Side-chain replacements in a minibinder for an eCIS core domain-containing protein

The starting design is an 86-residue helical minibinder that lays its second and third helices against an eCIS core domain-containing protein from Hahellaceae. All structures and binding outcomes described here come from computation, not measurement.

Target sequence: MVYSLDARRHCTPVQASFLGGPMTVRLLRPGRPLPEEVKTTLAPYIAEIDLQRARTHIGIPWYVYGKPCAFTFGHHIYFAPGRYDPESPNGIALIAHELKHVQQFREDGRAGMSANYLYQYAKGRMRRKGHYAAYLDIAYEEAARSLQARVAADLIS

Starting design: DKLEKIRKLFSELMSSMKSLVENYKGGNLEELQDKLNKAVFDYMTEIMKEYKKVVKTPKDKMEFAKMYMDFLSTTSDVADVLDELQ

Co-folded model of the target and the binder:
């Protein structure tokens, strides 16, 4: 499972009624391309192919563990309601974090990245680390956090 | 194999998702999306119910995670098809 640095933050489910009416939330649906302004801003950090093919969605699928503020699989990025903010430095930095995962999925393949991610998470848990500490030790997440921090610092300064 | 039911449920779900997309003959795309999301809701509800009953050890959790990642890969493939159909 892929998380952002905000995974522990409570993200109130927008879909409170979906147990009674799941058809009103089309979590399997087309995504939207990134805004051109975001692509221009992130061009120094992220390969063009990943910027162009990324697809954004509002709403974390209900079956995603941990209630993260953002979730990426392949080139599809899902944001908790209210967490997609393409106009603020921190919002753009979160988008960059998820785009790093898009790159990692492209480079390692969906199967390869999934296997490596689970291996590294399990290794952390076998060393008796808690869930969050094991999550933080995953190399994919470390790389994404590092990029997020760099983008945030650059845009704020 | 105490995870056999979970394996069967994931397999059936992924097959159902692929079949719905492959058999789409045009028409109301929202209806296709509704069918896909209902299948996911129905199967994942049963999978999570079974998870609570049988998934206990770290080995069980790892085997479940592998099946779950295959399901996520299938959802990504379906999302790509929906992009092409819109």
């Amino acid at each position: 499972m892929v998380y952002s640095l905000d995974a522990r933050r409570h993200c109130t489910p927008v879909q409170a009624s979906f147990l009674g009416g799941p058809m009103t939330v089309r979590l399997l649906r087309p995504g939207r391309p990134l805004p051109e302004e975001v692509k221009t801003t992130l061009a120094p950090y992220i390969a063009e192919i990943d910027l162009q093919r990324a697809r954004t969605h509002i709403g974390i699928p209900w079956y995603v563990y941990g209630k993260p503020c953002a979730f990426t699989f392949g080139h599809h990025i899902y944001f908790a309601p209210g967490r997609y903010d393409p106009e603020s430095p921190n919002g753009i930095a979160l988008i960059a974090h998820e785009l790093k995962h898009v790159q990692q999925f492209r480079e390692d393949g969906r199967a390869g990245m999934s296997a490596n991610y689970l291996y590294q998470y399990a290794k952390g848990r076998m060393r008796r680390k808690g869930h969050y500490a094991a999550y933080l030790d995953i190399a994919y997440e470390e790389a994404a956090r590092s990029l997020q921090a760099r983008v945030a610092a650059d845009l704020i300064s | 194999d105490k995870l056999e039911k979970i394996r069967k449920l994931f397999s059936e779900l992924m097959s159902s998702m692929k079949s719905l997309v492959e058999n789409y003959k045009g028409g109301n795309l929202e209806e296709l999306q509704d069918k896909l999301n209902k299948a996911v809701f129905d199967y994942m509800t049963e999978i999570m119910k079974e998870y609570k009953k049988v998934v206990k050890t770290p080995k069980d959790k790892m085997e479940f995670a592998k099946m779950y990642m295959d399901f996520l890969s299938t959802t990504s493939d379906v999302a790509d098809v929906l992009d092409e159909l819109q």

Binder helix 2 runs along target loops carrying Arg26, Leu28, Arg29, Trp62 and Tyr63. Helix 3 stretches from target Leu118 and Arg110, across the strand residues Phe73 and His76, to Pro30. Each round modifies the best design so far, and its replacements are kept only if they improve on it.

Problem 1. Binder Phe41, in helix 2, rests against target Phe18, Leu19 and Trp62. Binder Ser76, in helix 3, hydrogen-bonds to target Arg110. What do Phe41Tyr and Ser76Glu do together?

Solution. The pair is predicted to be harmful, so the starting design stays. Glu76 forms a salt bridge with target Arg110 and hydrogen-bonds to His75, while Tyr41 trades target Phe18 and Leu19 for Pro22. Losing that hydrophobic contact, or partly burying a charge, may cost more than the new bonds return.

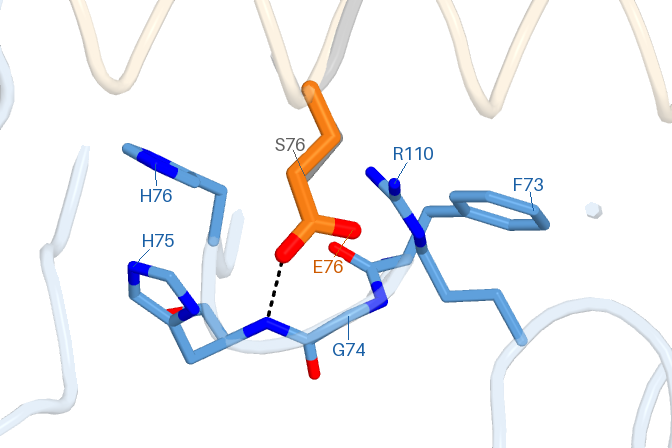
Ser76Glu, with the old side chain in gray, the new one in orange, and target residues including Phe73, His75 and Arg110 in blue. Dashes in these pictures mark polar contacts in a single prediction; the description keeps to bonds found in a majority of the models.

Problem 2. In binder helix 2, Gln33 lies against target Arg26 and Arg29. Binder Asn37 touches target Arg26 and Leu28 and hydrogen-bonds to the backbone of Leu27 and Leu28. How do Gln33Met and Asn37Asp fare?

Solution. They come out ahead in the prediction, and both are kept. Met33 leans on target Arg29, and Asp37 bonds to the target backbone at Leu27. The contacts thin out, so they do not explain the gain, although a negative charge plausibly suits this arginine-rich loop.

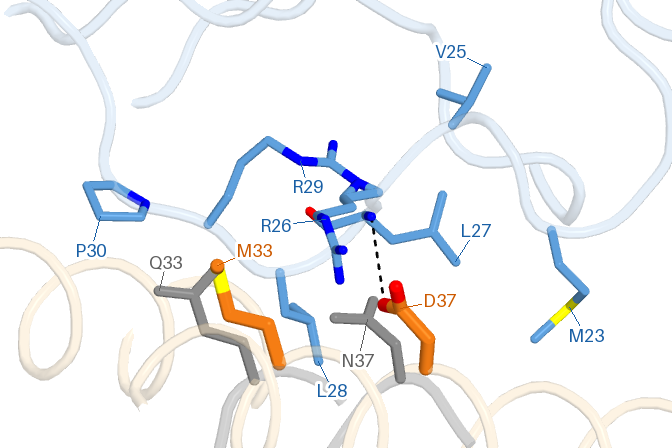
Asn37Asp and Gln33Met beside target Arg26, Leu27, Leu28 and Arg29.

Problem 3. Binder Asp37 holds the backbone of target Leu27, and binder Leu82, late in helix 3, sits against target Leu28, Arg29 and Pro30. What follows from Asp37Gln with Leu82Met?

Solution. The replacements are predicted to destabilize the complex greatly and are dropped. Gln37 bonds instead to the backbone of target Pro22, Met23 and Val25, while Met82 only grazes target Leu28 and Pro30. The lost charge, the looser packing or both could be responsible.

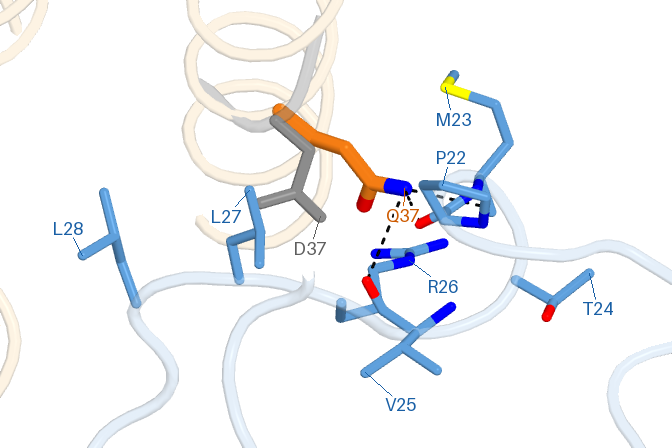
Asp37Gln with the target stretch from Pro22 to Leu28.

Problem 4. In helix 3, binder Tyr68 rests on target Tyr63 and bonds to its backbone, while binder Asp77 forms a salt bridge with target Arg110. What is the effect of Tyr68Arg and Asp77Lys?

Solution. This variant falls far behind in the prediction. Arg68 leaves target Tyr63 for Tyr65, and Lys77 puts a positive charge beside target Arg110. Turning attraction into repulsion is a likely cause, though the round does not separate the replacements.

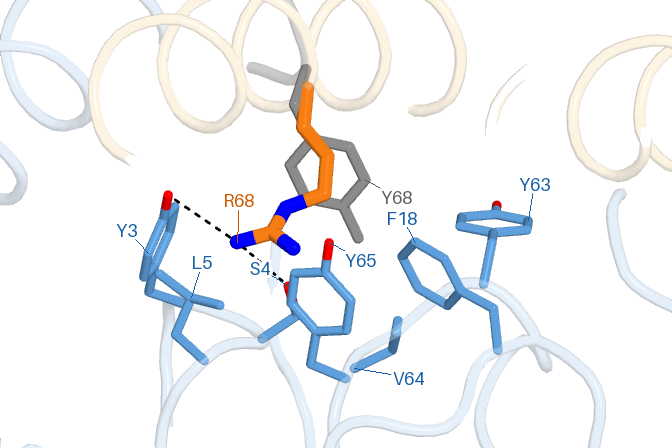
Tyr68Arg near target Tyr63, Val64 and Tyr65.

Problem 5. Binder Met33 lies along target Arg29. What does Met33Val do alone?

Solution. It is predicted to be very harmful, and methionine stays. Val33 makes only glancing contact with target Arg26 and Arg29. Glutamine and methionine both reach that loop, so valine is probably too short, and its branching near the backbone also suits a helix less well.

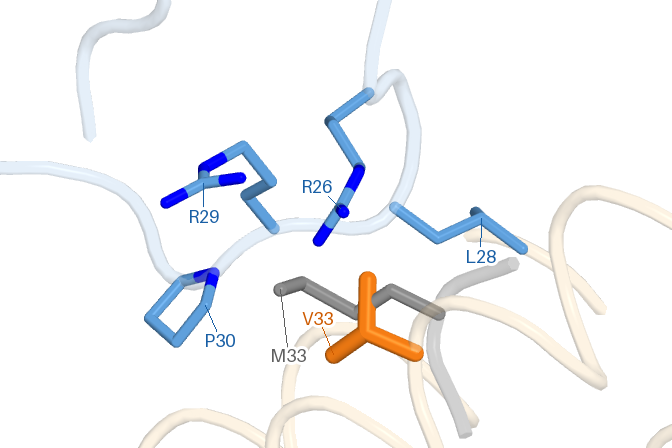
Met33Val with target Arg26, Leu28, Arg29 and Pro30.

Problem 6. Neither binder Ser11, in helix 1, nor Met48, in helix 2, touches the target consistently. How does the design respond to Ser11Thr and Met48Leu?

Solution. The pair is predicted to stabilize the complex and is carried forward. Thr11 still has no lasting contact, but Leu48 settles against target Trp62, and binder Asp37 gains a salt bridge with target Arg29. Leucine against the indole ring is the more direct explanation, though a contribution from Thr11 cannot be excluded.

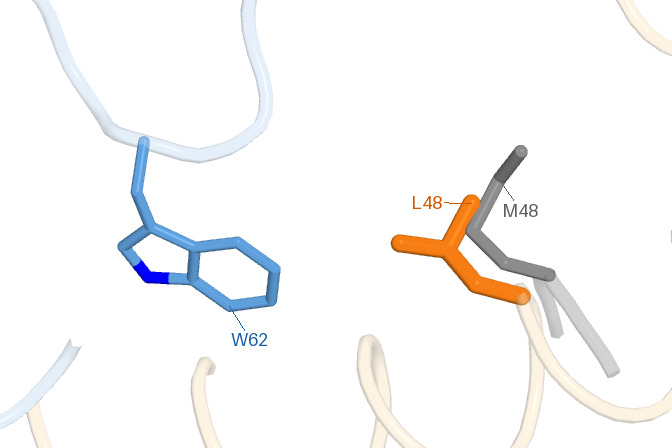
Met48Leu beside target Trp62.

Problem 7. Binder Asp37 now touches target Leu27, bonds to the backbone of Leu28 and pairs with Arg29. Binder Leu48 meets target Trp62. What happens with Asp37Leu and Leu48Lys?

Solution. The prediction puts this design far behind, and it is discarded. It cannot be placed reliably on the target, so its contacts are unknown. Leucine's side chain cannot make aspartate's polar bonds, and lysine brings charge to a hydrophobic contact, so either may contribute.

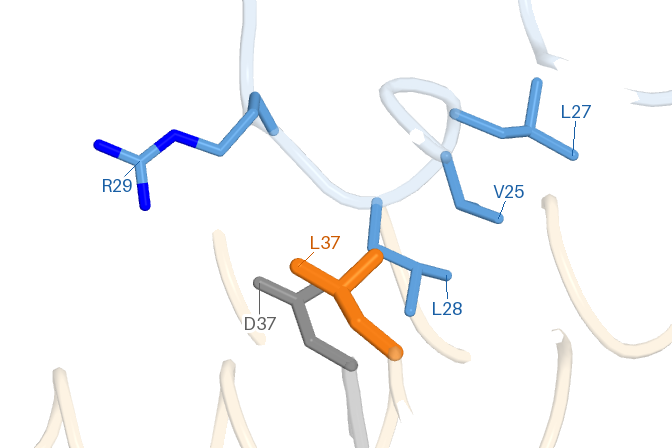
Asp37Leu with target Val25, Leu27, Leu28 and Arg29.

Problem 8. On helix 3, binder Asp77 pairs with target Arg110, and binder Asp80 hydrogen-bonds to target His75 and His76. Where do Asp77Met and Asp80Pro leave the design?

Solution. Severe destabilization is predicted, and neither is kept. No trustworthy arrangement of the complex emerges. Both carboxylates are gone, and proline, lacking a backbone amide hydrogen, may also distort the helix.

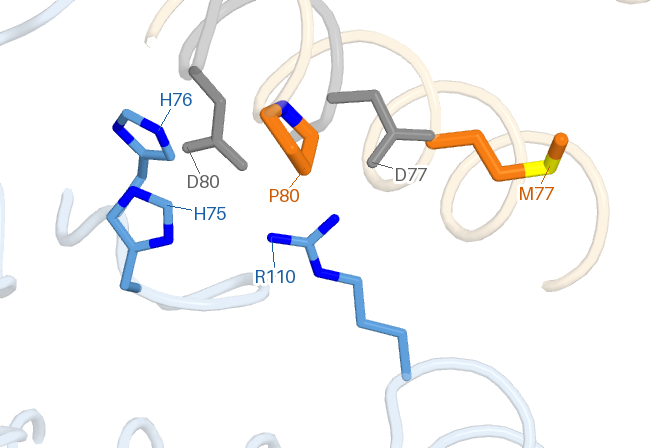
Asp80Pro and Asp77Met with target His75, His76 and Arg110.

Problem 9. Binder Tyr68 still engages target Tyr63, and binder Leu82 covers target Leu28, Arg29 and Pro30. What comes of Tyr68His with Leu82Val?

Solution. Together they are predicted to be very harmful. His68 touches target Met1 in place of Tyr63, Val82 scarcely reaches target Leu28 and Pro30, and binder Asp37 loses its bond to the target backbone. Leu82 is also replaced in round 3, which suggests that its fit matters, but neither round tests it alone.

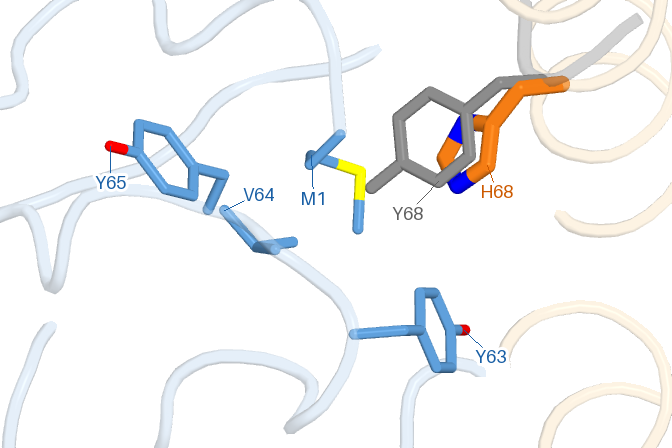
Tyr68His with target Met1, Tyr63, Val64 and Tyr65.

Problem 10. Binder Ala79, in helix 3, touches target His76. What does Ala79Leu do?

Solution. This replacement is predicted to be helpful and joins the best design so far. Leu79 keeps target His76 and also reaches Leu28, Arg29 and His57. It probably fills space between the target's loop and strands, outweighing some packing lost elsewhere on helix 3.

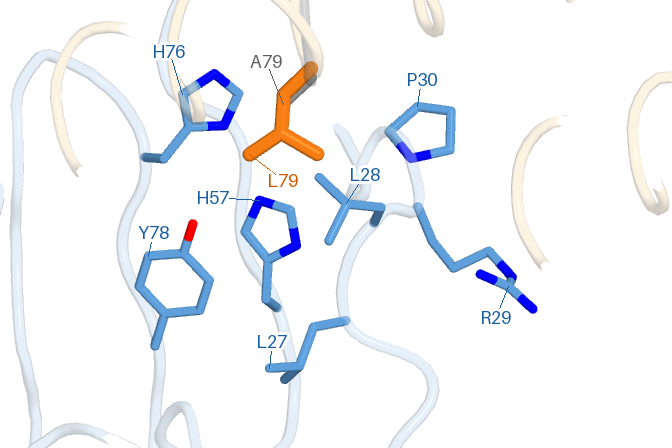
Ala79Leu among target Leu28, Arg29, His57 and His76.

Problem 11. Binder Tyr68 contacts target Tyr63 and its backbone, and binder Ser76 bonds to target Arg110. How do Tyr68Val and Ser76Asn compare?

Solution. They are predicted to be harmless but bring no clear gain, so they are not adopted. Val68 has no persistent target contact, while Asn76 bonds to the backbone of target Phe73 and lies against Phe73 and His76. Either the tyrosine is dispensable or asparagine compensates, so the losses in rounds 4 and 9 cannot simply be blamed on removing Tyr68.

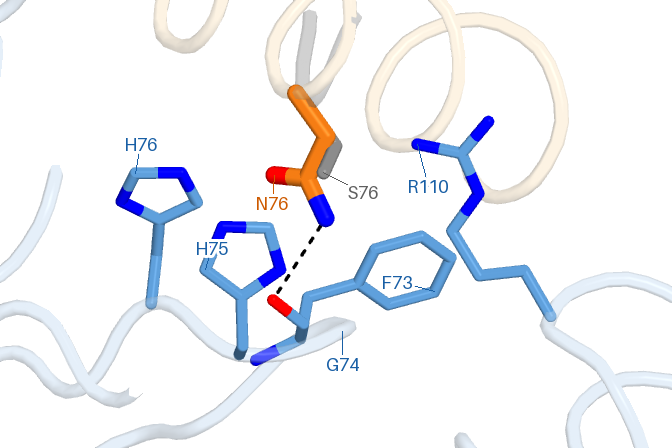
Ser76Asn with target Phe73, His76 and Arg110.

Problem 12. In helix 3, binder Lys61 sits near the similarly charged target Arg125, and binder Val78 just brushes target Leu28. What results from Lys61Asn and Val78Ile?

Solution. The prediction is essentially unchanged, and the best design so far stands. Asn61 removes the like-charge pairing without finding a partner, and Ile78 still only brushes target Leu28. Both positions seem peripheral, and water may already screen the repulsion.

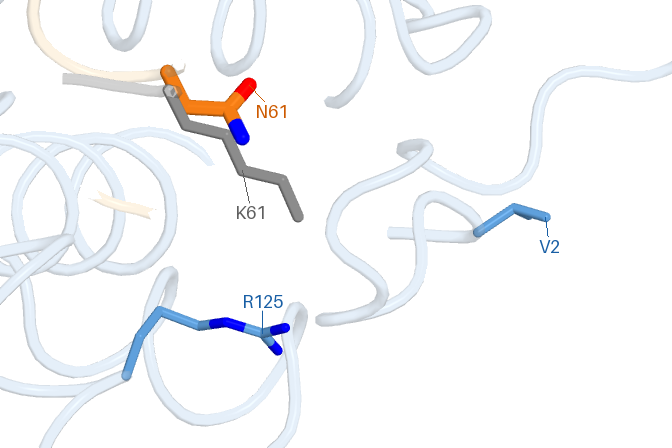
Lys61Asn with target Val2 and Arg125.

Problem 13. Binder Lys66, in helix 3, lightly touches target Leu118, while binder Leu79 nestles among target Leu28, Arg29, His57 and His76. What about Lys66Ile with Leu79Gly?

Solution. The variant comes out far behind in the prediction. Ile66 remains marginal, and Gly79 retains only faint contact with target His76. Glycine is the likelier cause, since it empties the space leucine fills and favors helices poorly, in keeping with round 10.

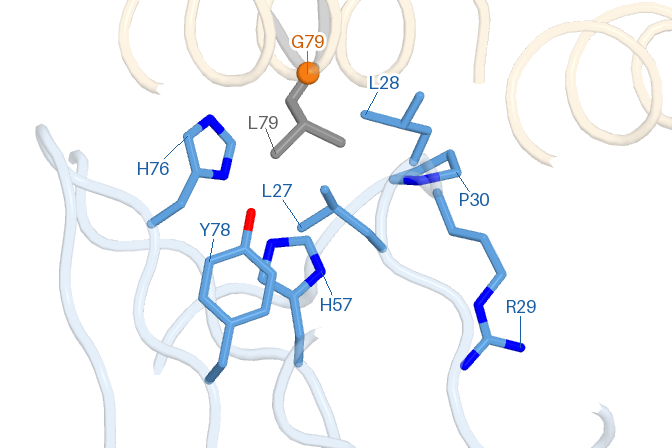
Leu79Gly among target Leu28, Arg29, His57 and His76.

Problem 14. Binder Ser73, in helix 3, lies against target Phe73, and its backbone hydrogen-bonds to target Arg110. How does Ser73Arg fare?

Solution. It is predicted to destabilize the complex, so serine stays. Arg73 touches target Phe73, Arg110 and Ala111, but the backbone bond disappears. A bulky positive side chain probably crowds or repels the target's arginine.

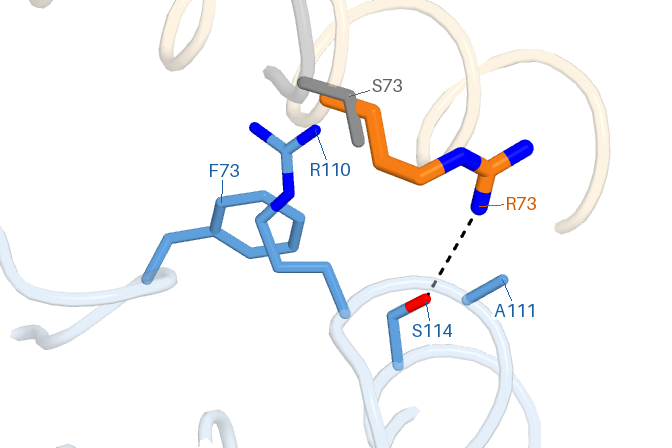
Ser73Arg with target Phe73, Arg110, Ala111 and Ser114.

Problem 15. Binder Met17, in helix 1, hardly reaches target Leu28, and binder Leu48 rests on target Trp62. What do Met17Leu and Leu48Trp do?

Solution. The pair is predicted to be harmful and is set aside. Leu17 is as marginal as methionine, while Trp48 merely skims target Trp62 and Tyr63. Since Met48 also lacks steady contact, this site may depend more on leucine's shape than on hydrophobic bulk.

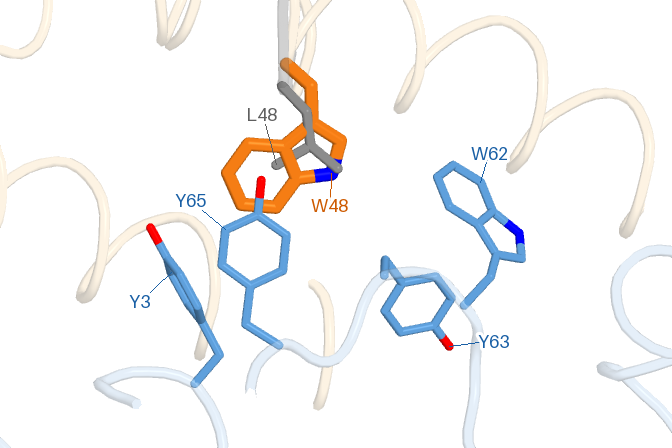
Leu48Trp with target Tyr3, Trp62, Tyr63 and Tyr65.

The best design overall is that of round 10, carrying Ser11Thr, Gln33Met, Asn37Asp, Met48Leu and Ala79Leu. It comes out far ahead of the start in the prediction, and its interface is modelled with confidence.

Final design: DKLEKIRKLFTELMSSMKSLVENYKGGNLEELMDKLDKAVFDYMTEILKEYKKVVKTPKDKMEFAKMYMDFLSTTSDVLDVLDELQ

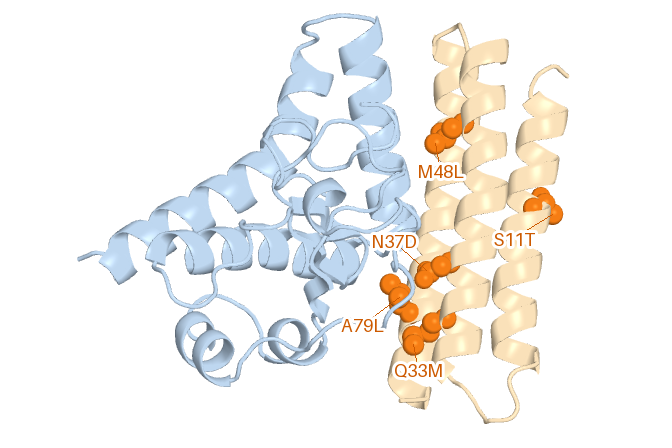
The whole final complex, with the target in pale blue, the binder in pale orange, and side chains that differ from the start as orange spheres.

Around the target loop from Arg26 to Pro30, the predictions favor acidic groups combined with hydrophobic packing. Binder Glu30, Asp34 and Asp37 all pair with target Arg29, and Asp37 also bonds to the loop's backbone. Single replacements support a long side chain such as methionine at binder position 33, and leucine at 79. Paired replacements give less certain support to leucine at 82, and at 48 against target Trp62.

Near target Arg110, His75 and His76, the predictions favor a small residue such as serine at binder position 73 and, on paired evidence, aspartates at 77 and 80. Binder positions 61 and 78 appear tolerant. The changes to avoid, by these predictions, are positive charge beside target Arg110, short side chains at binder positions 33 and 79, loss of the aspartates at 37, 77 and 80, and proline or glycine in this part of helix 3.